The target was an abortive infection family protein from Gammaproteobacteria, or possibly a single domain of it. Its sequence was: MADADSLLVSSGAPSVIDRIHTAMHGFLKAACKEAGVILPEGATLTQTYKALRTQHPALKLLGEHDGEIGRILASFAAVLDALNTLRNHGSVAHPNDKLIEVAEGSLVVNATRTIFHYLSQKLSL

The binder was a nanobody, which started as: QVQLQESGGGLVQAGGSLRLSCAASGSSFRIHIGGWYRQAPGKQREFVAISVRTYTEYAGSVKGRFTISRDNAKNTVYLQMNSLEPEDTAVYYCNVFDYYGDYWGQGTQVTVSA

Backbone model:
Amino acid sequence: MADADSLLVSSGAPSVIDRIHTAMHGFLKAACKEAGVILPEGATLTQTYKALRTQHPALKLLGEHDGEIGRILASFAAVLDALNTLRNHGSVAHPNDKLIEVAEGSLVVNATRTIFHYLSQKLSL
Amino acid sequence: QVQLQESGGGLVQAGGSLRLSCAASGSSFRIHIGGWYRQAPGKQREFVAISVRTYTEYAGSVKGRFTISRDNAKNTVYLQMNSLEPEDTAVYYCNVFDYYGDYWGQGTQVTVSA
């Protein structure tokens, strides 16, 4: 669960959104490397996820055999796009006008943790 | 409740080395993602290094000099800091991250004298 203090309180501390973005991107890069999935230089969070999803044996077969799970996995790309946008701009509405509200920040962080948890279990070999 | 204890800071001359440790304790907590951040006086806390499974990443200013590692048996994250420079002077914070939470240590001071 995202800590409201982590989102709003510490001047000068990296936000929980920044930290979970870095962690998720690193996790996905590690998973790609371990599976032999080749990434373009500078692959974004979402590009890394899509490469993993389409090429990792454990994940590509889900799309072939279970359309509901495949649809859920495809939806994770949108969550990661949202995380990347929030990390880059600090606000959904305007980069410089508004702080993200605690509830909305918690939503994105918790959704990202759900994806991370699932992939961590699925891919732990 | 997870508790993080950093250690290994201190005063060192430029060119020297220090090894920071961050030990996690608490119920059944296991470090999945371990990282180090630092904060110099008057500056924002900044990223130093992160370890996720087999992946490591470093801030550009410390790459090649610092090495992050983990000992899963001791539930501990390490930061080996070599070729220290006065600009590395800061309070260093351990940050660990699992599926359910985000935890910070209280910090350890590293001071590098010219």
């Amino acid at each position: 669960m995202a800590d409201a203090d982590s989102l709003l309180v510490s001047s000068g501390a990296p936000s929980v959104i920044d930290r979970i973005h870095t962690a998720m991107h690193g996790f996905l890069k590690a998973a790609c490397k371990e599976a032999g999935v080749i990434l373009p230089e500078g692959a974004t969070l979402t590009q890394t996820y899509k490469a993993l999803r389409t090429q990792h044996p454990a994940l590509k077969l889900l799309g072939e055999h279970d359309g509901e799970i495949g649809r859920i996995l495809a939806s994770f790309a949108a969550v990661l796009d949202a995380l990347n946008t929030l990390r880059n701009h600090g606000s959904v509405a305007h980069p410089n006008d508004k702080l993200i509200e605690v509830a909305e920040g918690s939503l994105v962080v918790n959704a990202t943790r759900t994806i991370f948890h699932y992939l961590s279990q699925k891919l732990s070999l | 409740q997870v508790q993080l204890q950093e250690s290994g800071g201190g005063l060192v001359q430029a060119g020297g080395s220090l090894r920071l440790s961050c030990a996690a304790s608490g119920s059944s907590f296991r470090i999945h993602i371990g990282g180090w951040y630092r904060q110099a006086p008057g500056k924002q806390r900044e990223f130093v290094a992160i370890s996720v499974r087999t992946y490591t990443e470093y801030a550009g200013s410390v790459k090649g000099r610092f090495t992050i590692s983990r000992d899963n048996a001791k539930n501990t994250v390490y930061l080996q800091m070599n070729s220290l420079e006065p600009e590395d002077t800061a309070v260093y914070y351990c940050n660990v991250f699992d599926y359910y939470g985000d935890y910070w240590g209280q910090g350890t001071q590293v001071t590098v004298s010219a």

With both chains numbered sequentially, the site covered a helical stretch of the target from V16 to A30, another from R113 to S120, and the loop from S11 to P14. Nothing was tested at the bench, so all structures and changes in binding are computed predictions. Each trial altered the incumbent, the best design up to that point.

Trial 1 combined I33Q, Y55H, G101Q and D102L, and was predicted to weaken the interaction greatly. Binder I33 in CDR1 had packed against target A23 and F116, and Y55 in CDR2 against target G26, K29 and A30. In CDR3, G101 had grazed target R113 and D102 had formed a salt bridge with target R19. The variant could not be placed reliably, and no single substitution could be blamed.

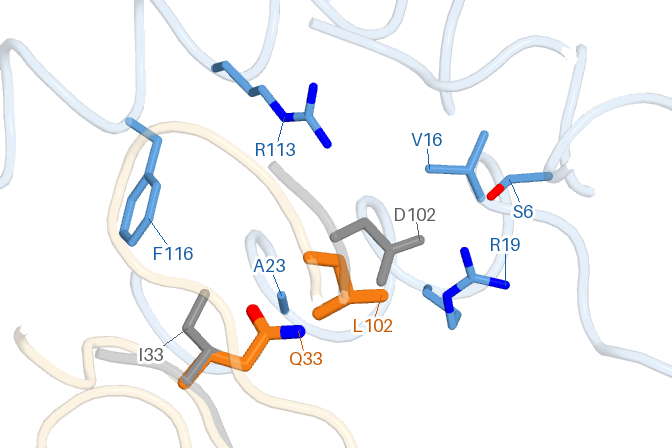
D102L and I33Q overlaid on the earlier pose near target R19, A23 and F116, with old side chains gray, new ones orange and target residues blue. The close-ups each come from a single predicted structure, whose polar contacts are dashed; the text goes by what most predictions agree on, which may be fewer bonds.

Trial 2, D102S alone, gave what was likely a poorer binder than the incumbent. Serine cannot replace aspartate's negative charge opposite target R19, and the pose again became uncertain, suggesting that the salt bridge helped anchor CDR3.

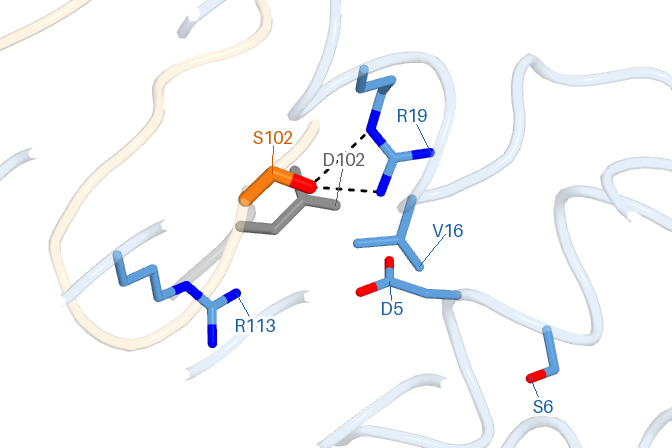
D102S near target R19 and R113.

In trial 3, Y100Q in CDR3 probably left the binder holding on just as tightly. The tyrosine's backbone had hydrogen-bonded to the backbone of target M1, whereas glutamine made no lasting contact. That bond apparently contributed little.

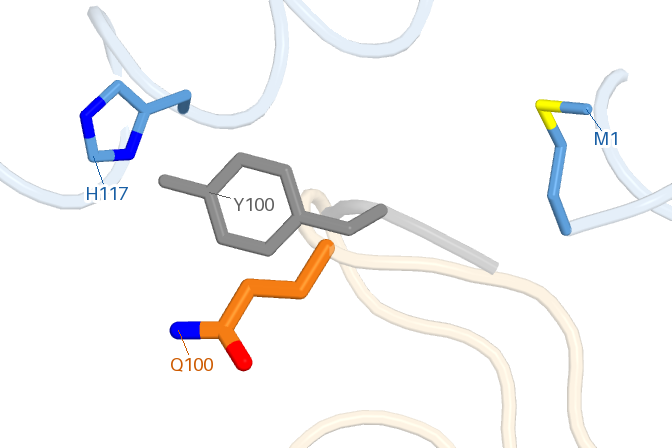
Y100Q with target M1 and H117.

Y100H, in trial 4, was likewise predicted to leave the interaction alone. Histidine also lost the M1 bond, while in the binder's framework Q44 gained contact with target S11 and R45 lost it with target P14. Neither replacement for Y100 was kept.

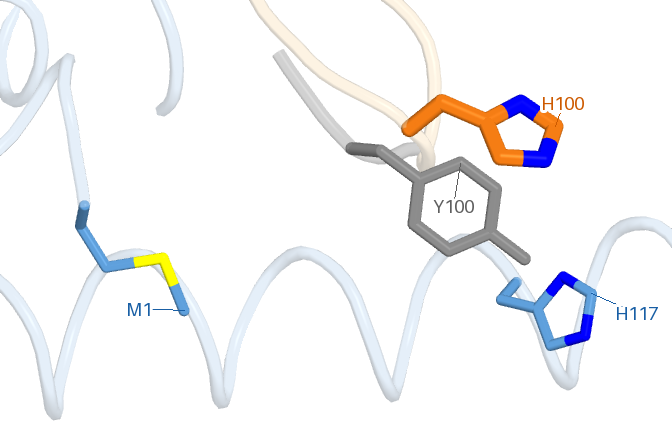
Y100H with target M1 and H117.

Trial 5 placed H32K in CDR1, likely making a better binder than the incumbent. Histidine had no consistent partner, but lysine packed against target F116, as its long hydrocarbon stem allows. Binder D102 also gained a salt bridge with target R113. Either contact may have helped, and H32K was carried forward.

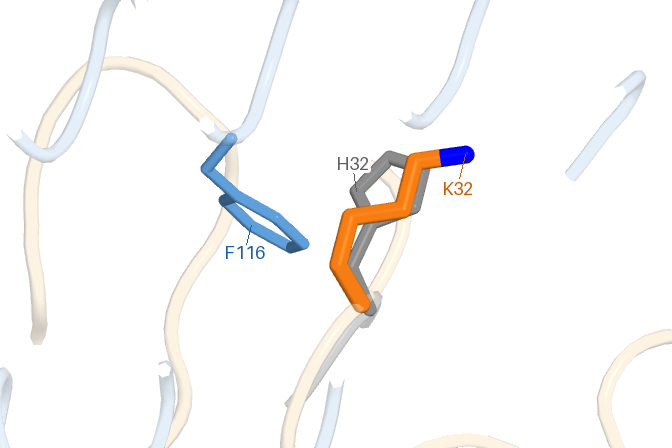
H32K beside target F116.

In trial 6, V52P, F97Y, D98G and G101A together probably left the binder gripping far less tightly. In CDR2, proline kept valine's contacts with target G26 and F27. In CDR3, residue 97 went from packing on target R19 to hydrogen-bonding with its backbone and touching A23, while residues 98 and 101 stayed peripheral. Binder E57 gained a salt bridge with target K29, but N95 lost its hydrogen bond to target R19 and Y99 its packing on target F116. Proline and glycine may have reshaped the loops, though the effects could not be separated.

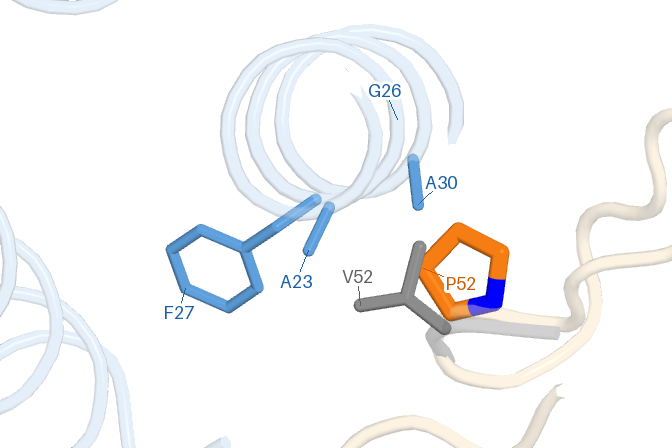
V52P near target G26 and F27.

E57S in CDR2, trial 7, was predicted to weaken the interaction. Glutamate had only brushed target T22, and serine made no regular contact. The cost may have been indirect, since binder Y55 lost a hydrogen bond to target K29 and its packing on A30.

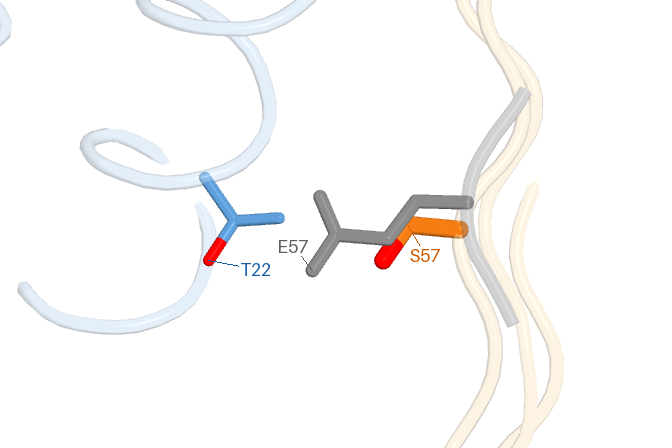
E57S near target T22.

Trial 8, Y55S, also yielded a likely poorer binder. Tyrosine had covered target G26, K29 and A30 and hydrogen-bonded to K29, while serine reached only G26. Glycine leaves a flat patch on a helix that a ring can cover well, and a new salt bridge from binder E57 to K29 apparently did not compensate.

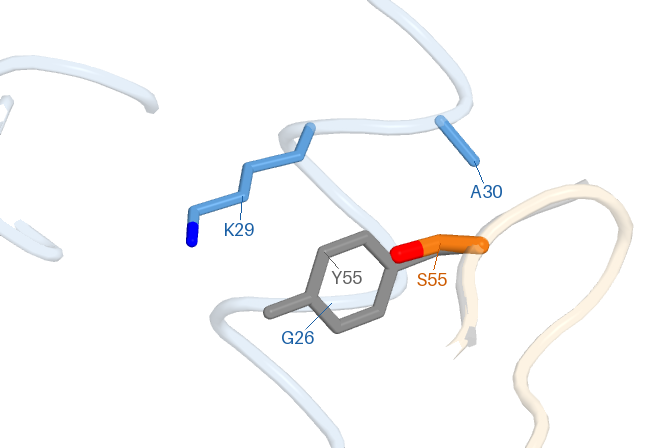
Y55S against target G26, K29 and A30.

With Y99R in CDR3, trial 9, the binder probably held less tightly. Tyrosine had lain across target F116, H117 and S120. Arginine kept only H117, adding a backbone hydrogen bond to it, and binder N95 lost its bond to target R19. A flexible, positive side chain seemed a poor replacement for a ring on this partly aromatic surface.

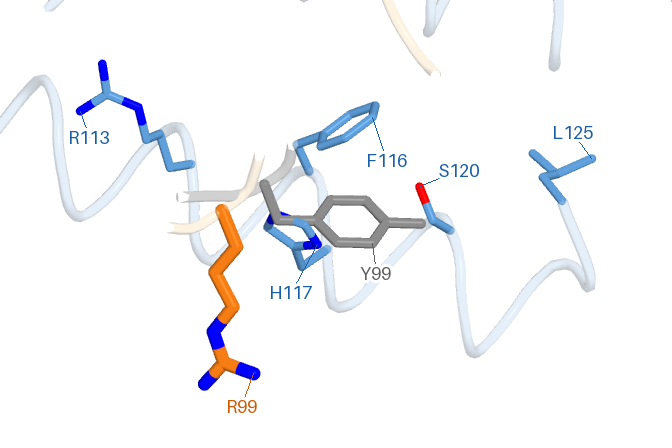
Y99R near target F116, H117 and S120.

Trial 10, Y55G, was predicted to weaken the interaction sharply. With no side chain left to cover target G26, K29 and A30, no dependable pose emerged. Glycine fared worse than serine had, perhaps because it also loosened CDR2.

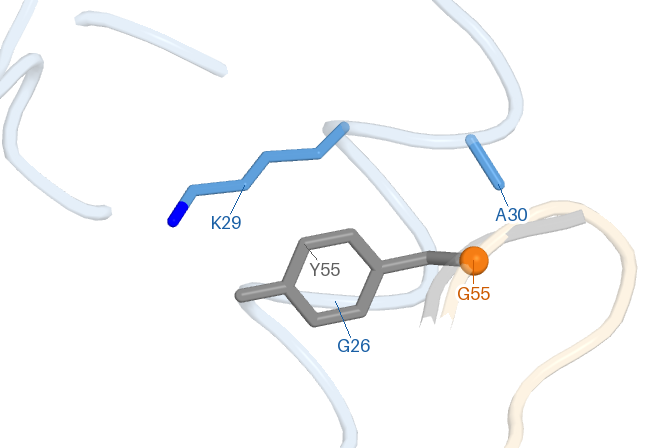
Y55G overlaid on the earlier pose beside target G26, K29 and A30.

N95Y at the base of CDR3, trial 11, was likely on par with the incumbent. It exchanged a hydrogen bond to target R19 for packing on that residue. Binder K32 left target F116 for hydrogen bonds to S120 and the L125 backbone, and framework F47 met target T22, while binder R53 and T54 lost contacts with target F27 and E34, respectively. Gains and losses seemed to cancel, and N95 stayed.

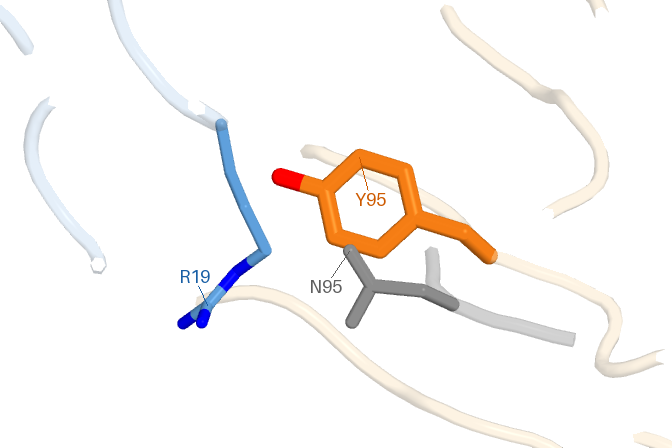
N95Y beside target R19.

In trial 12, I33V probably left the binder holding more tightly. Valine, one carbon smaller, kept isoleucine's packing on target A23 and F116. Binder V52 now reached both as well, and R53 packed on target E34, although Y55 lost target A30. The trimmed side chain may have let CDR2 settle closer, and I33V joined H32K in the incumbent.

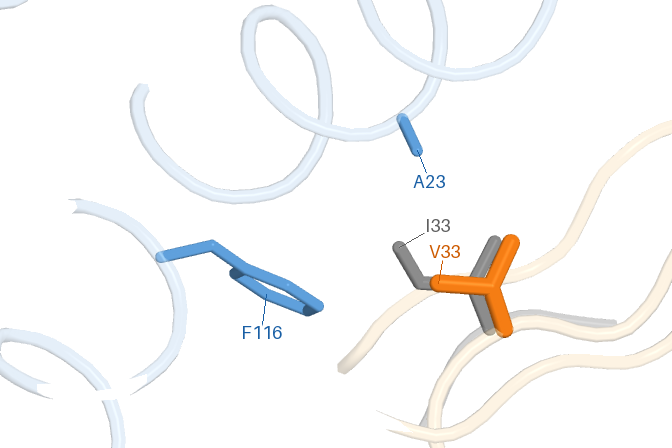
I33V against target A23 and F116.

Trial 13, Y55F, was predicted to leave the interaction unchanged. Phenylalanine gave up the hydrogen bond to target K29 but still packed on G26 and K29. Set beside the serine and glycine results, this implied that the ring mattered more than its hydroxyl. The incumbent stood.

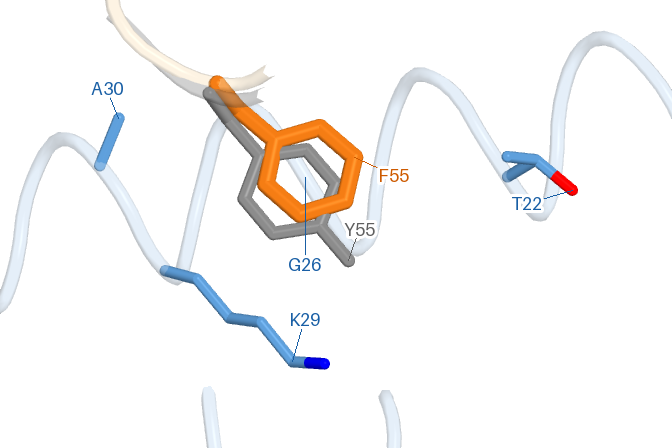
Y55F against target G26 and K29.

F97Y alone, in trial 14, made a likely poorer binder. The ring's contact moved from target A23 to F116, and binder Y99 lost a backbone hydrogen bond to target R113. The added hydroxyl may have been hard to accommodate between the helices.

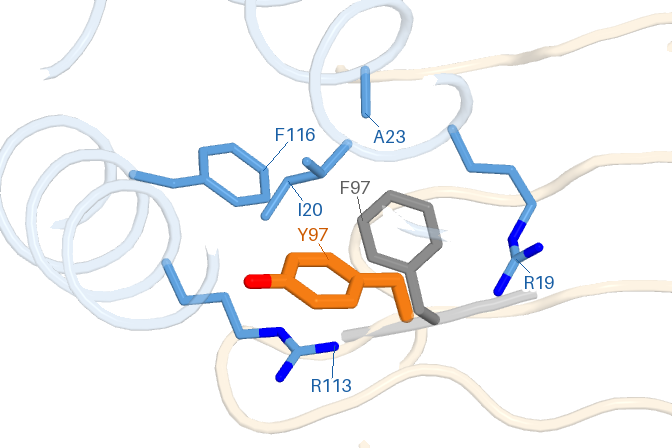
F97Y near target A23 and F116.

Trial 15 combined T54E, Y55F, Y99G and Y100T, probably leaving the binder far more loosely attached. Binder T54 in CDR2 had hydrogen-bonded to target E34, so glutamate risked repulsion there. Y99 had covered target F116, H117 and S120, and Y100 had by now packed on target R113 and H117; both rings were removed. Y55F had been harmless alone, but with no trustworthy pose the loss could not be apportioned.

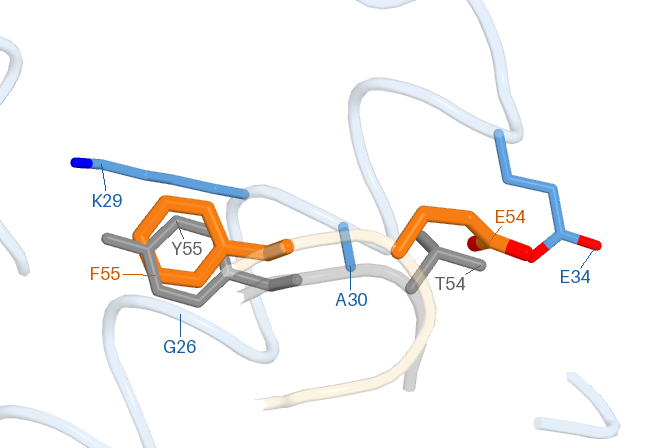
Y55F and T54E near target G26, K29 and E34.

R53A in CDR2, trial 16, was predicted to leave the interaction much as it was. Arginine had packed on target F27, A30 and E34, with a salt bridge to E34 and a hydrogen bond to the L123 backbone. Alanine merely skimmed F27 and A30. Binder T54, Y55 and Y100 also lost contacts, while Y99 gained a hydrogen bond to target S120. The contacts did not explain why so much was dispensable, and the incumbent remained.

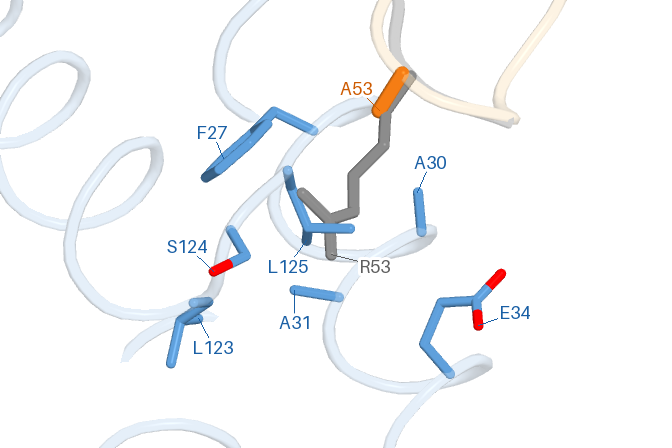
R53A near target F27, A30 and E34.

Trial 17, F97L, produced a likely poorer binder. Leucine packed on target R19 instead of A23. Binder D98 and Y99 found new contacts around target R113, but Y99 lost its backbone bond there and its packing on F116, and Y55 lost its bond to target K29. As with tyrosine, departing from phenylalanine's shape seemed to unsettle CDR3.

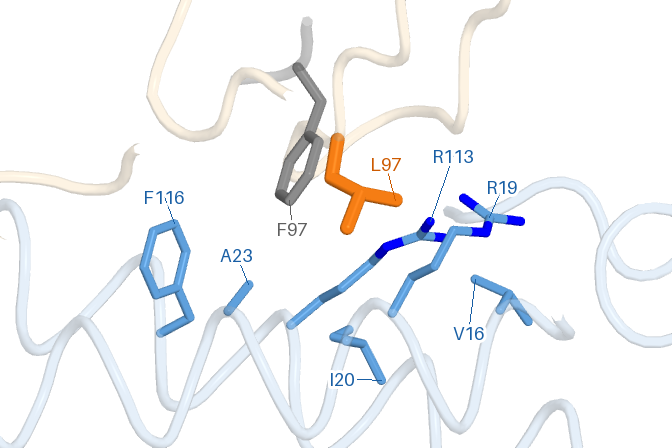
F97L near target R19 and A23.

In trial 18, I50Q, R53A, Y55F and E57S, all in CDR2, probably left the binder holding more tightly. Glutamine retained isoleucine's packing on target T22 and A23 and added hydrogen bonds to the backbone of R19 and A23. A53 gave up arginine's polar contacts, F55 still covered target G26 and K29, and S57 stayed marginal beside T22. Binder Y99 gained a bond to target S120, and T54 lost its bond to target E34. Because the other substitutions had been neutral or harmful alone, I50Q was a plausible source of the gain, but it was never isolated. All four were kept.

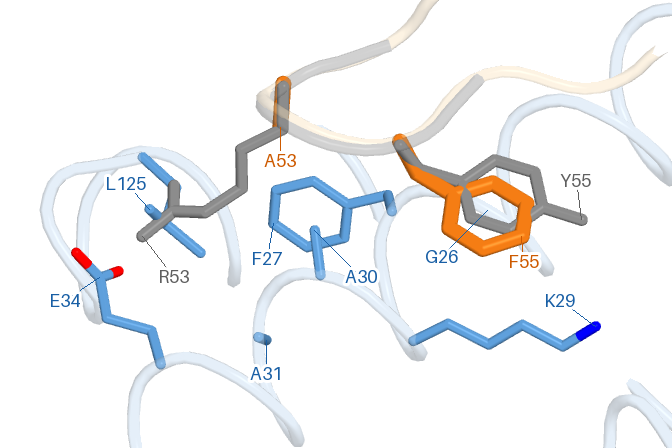
R53A and Y55F near target G26, F27, K29 and E34.

The best design overall carried H32K, I33V, I50Q, R53A, Y55F and E57S. It had a confidently modelled interface and was predicted to bind far better than the start. Its sequence was: QVQLQESGGGLVQAGGSLRLSCAASGSSFRIKVGGWYRQAPGKQREFVAQSVATFTSYAGSVKGRFTISRDNAKNTVYLQMNSLEPEDTAVYYCNVFDYYGDYWGQGTQVTVSA

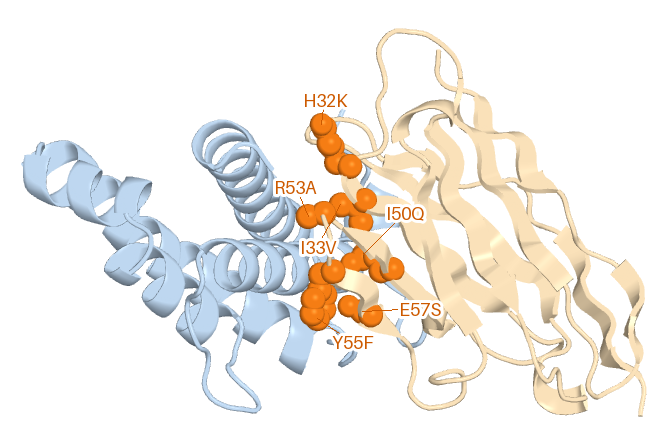
The final complex, with the target pale blue, the binder pale orange and side chains that differ from the start as orange spheres.

Against this target, the predictions favored a binder with aspartate at 102 to pair with target R19 and R113, and with rings on the helices: tyrosine or phenylalanine at 55, phenylalanine at 97 and tyrosine at 99. Around target A23 and F116 they favored a compact valine at binder position 33 and lysine at 32. Glutamine at 50, able both to pack and to hydrogen-bond, looked promising in combination, and framework Y37, Q44, R45 and W104 completed the interface around target S11 to R19. Binder positions 53, 95 and 100 tolerated the single substitutions tried. The predictions argued against removing the charge at 102, shrinking 55 to serine or glycine, putting tyrosine or leucine at 97 or arginine at 99, and making E57S on its own.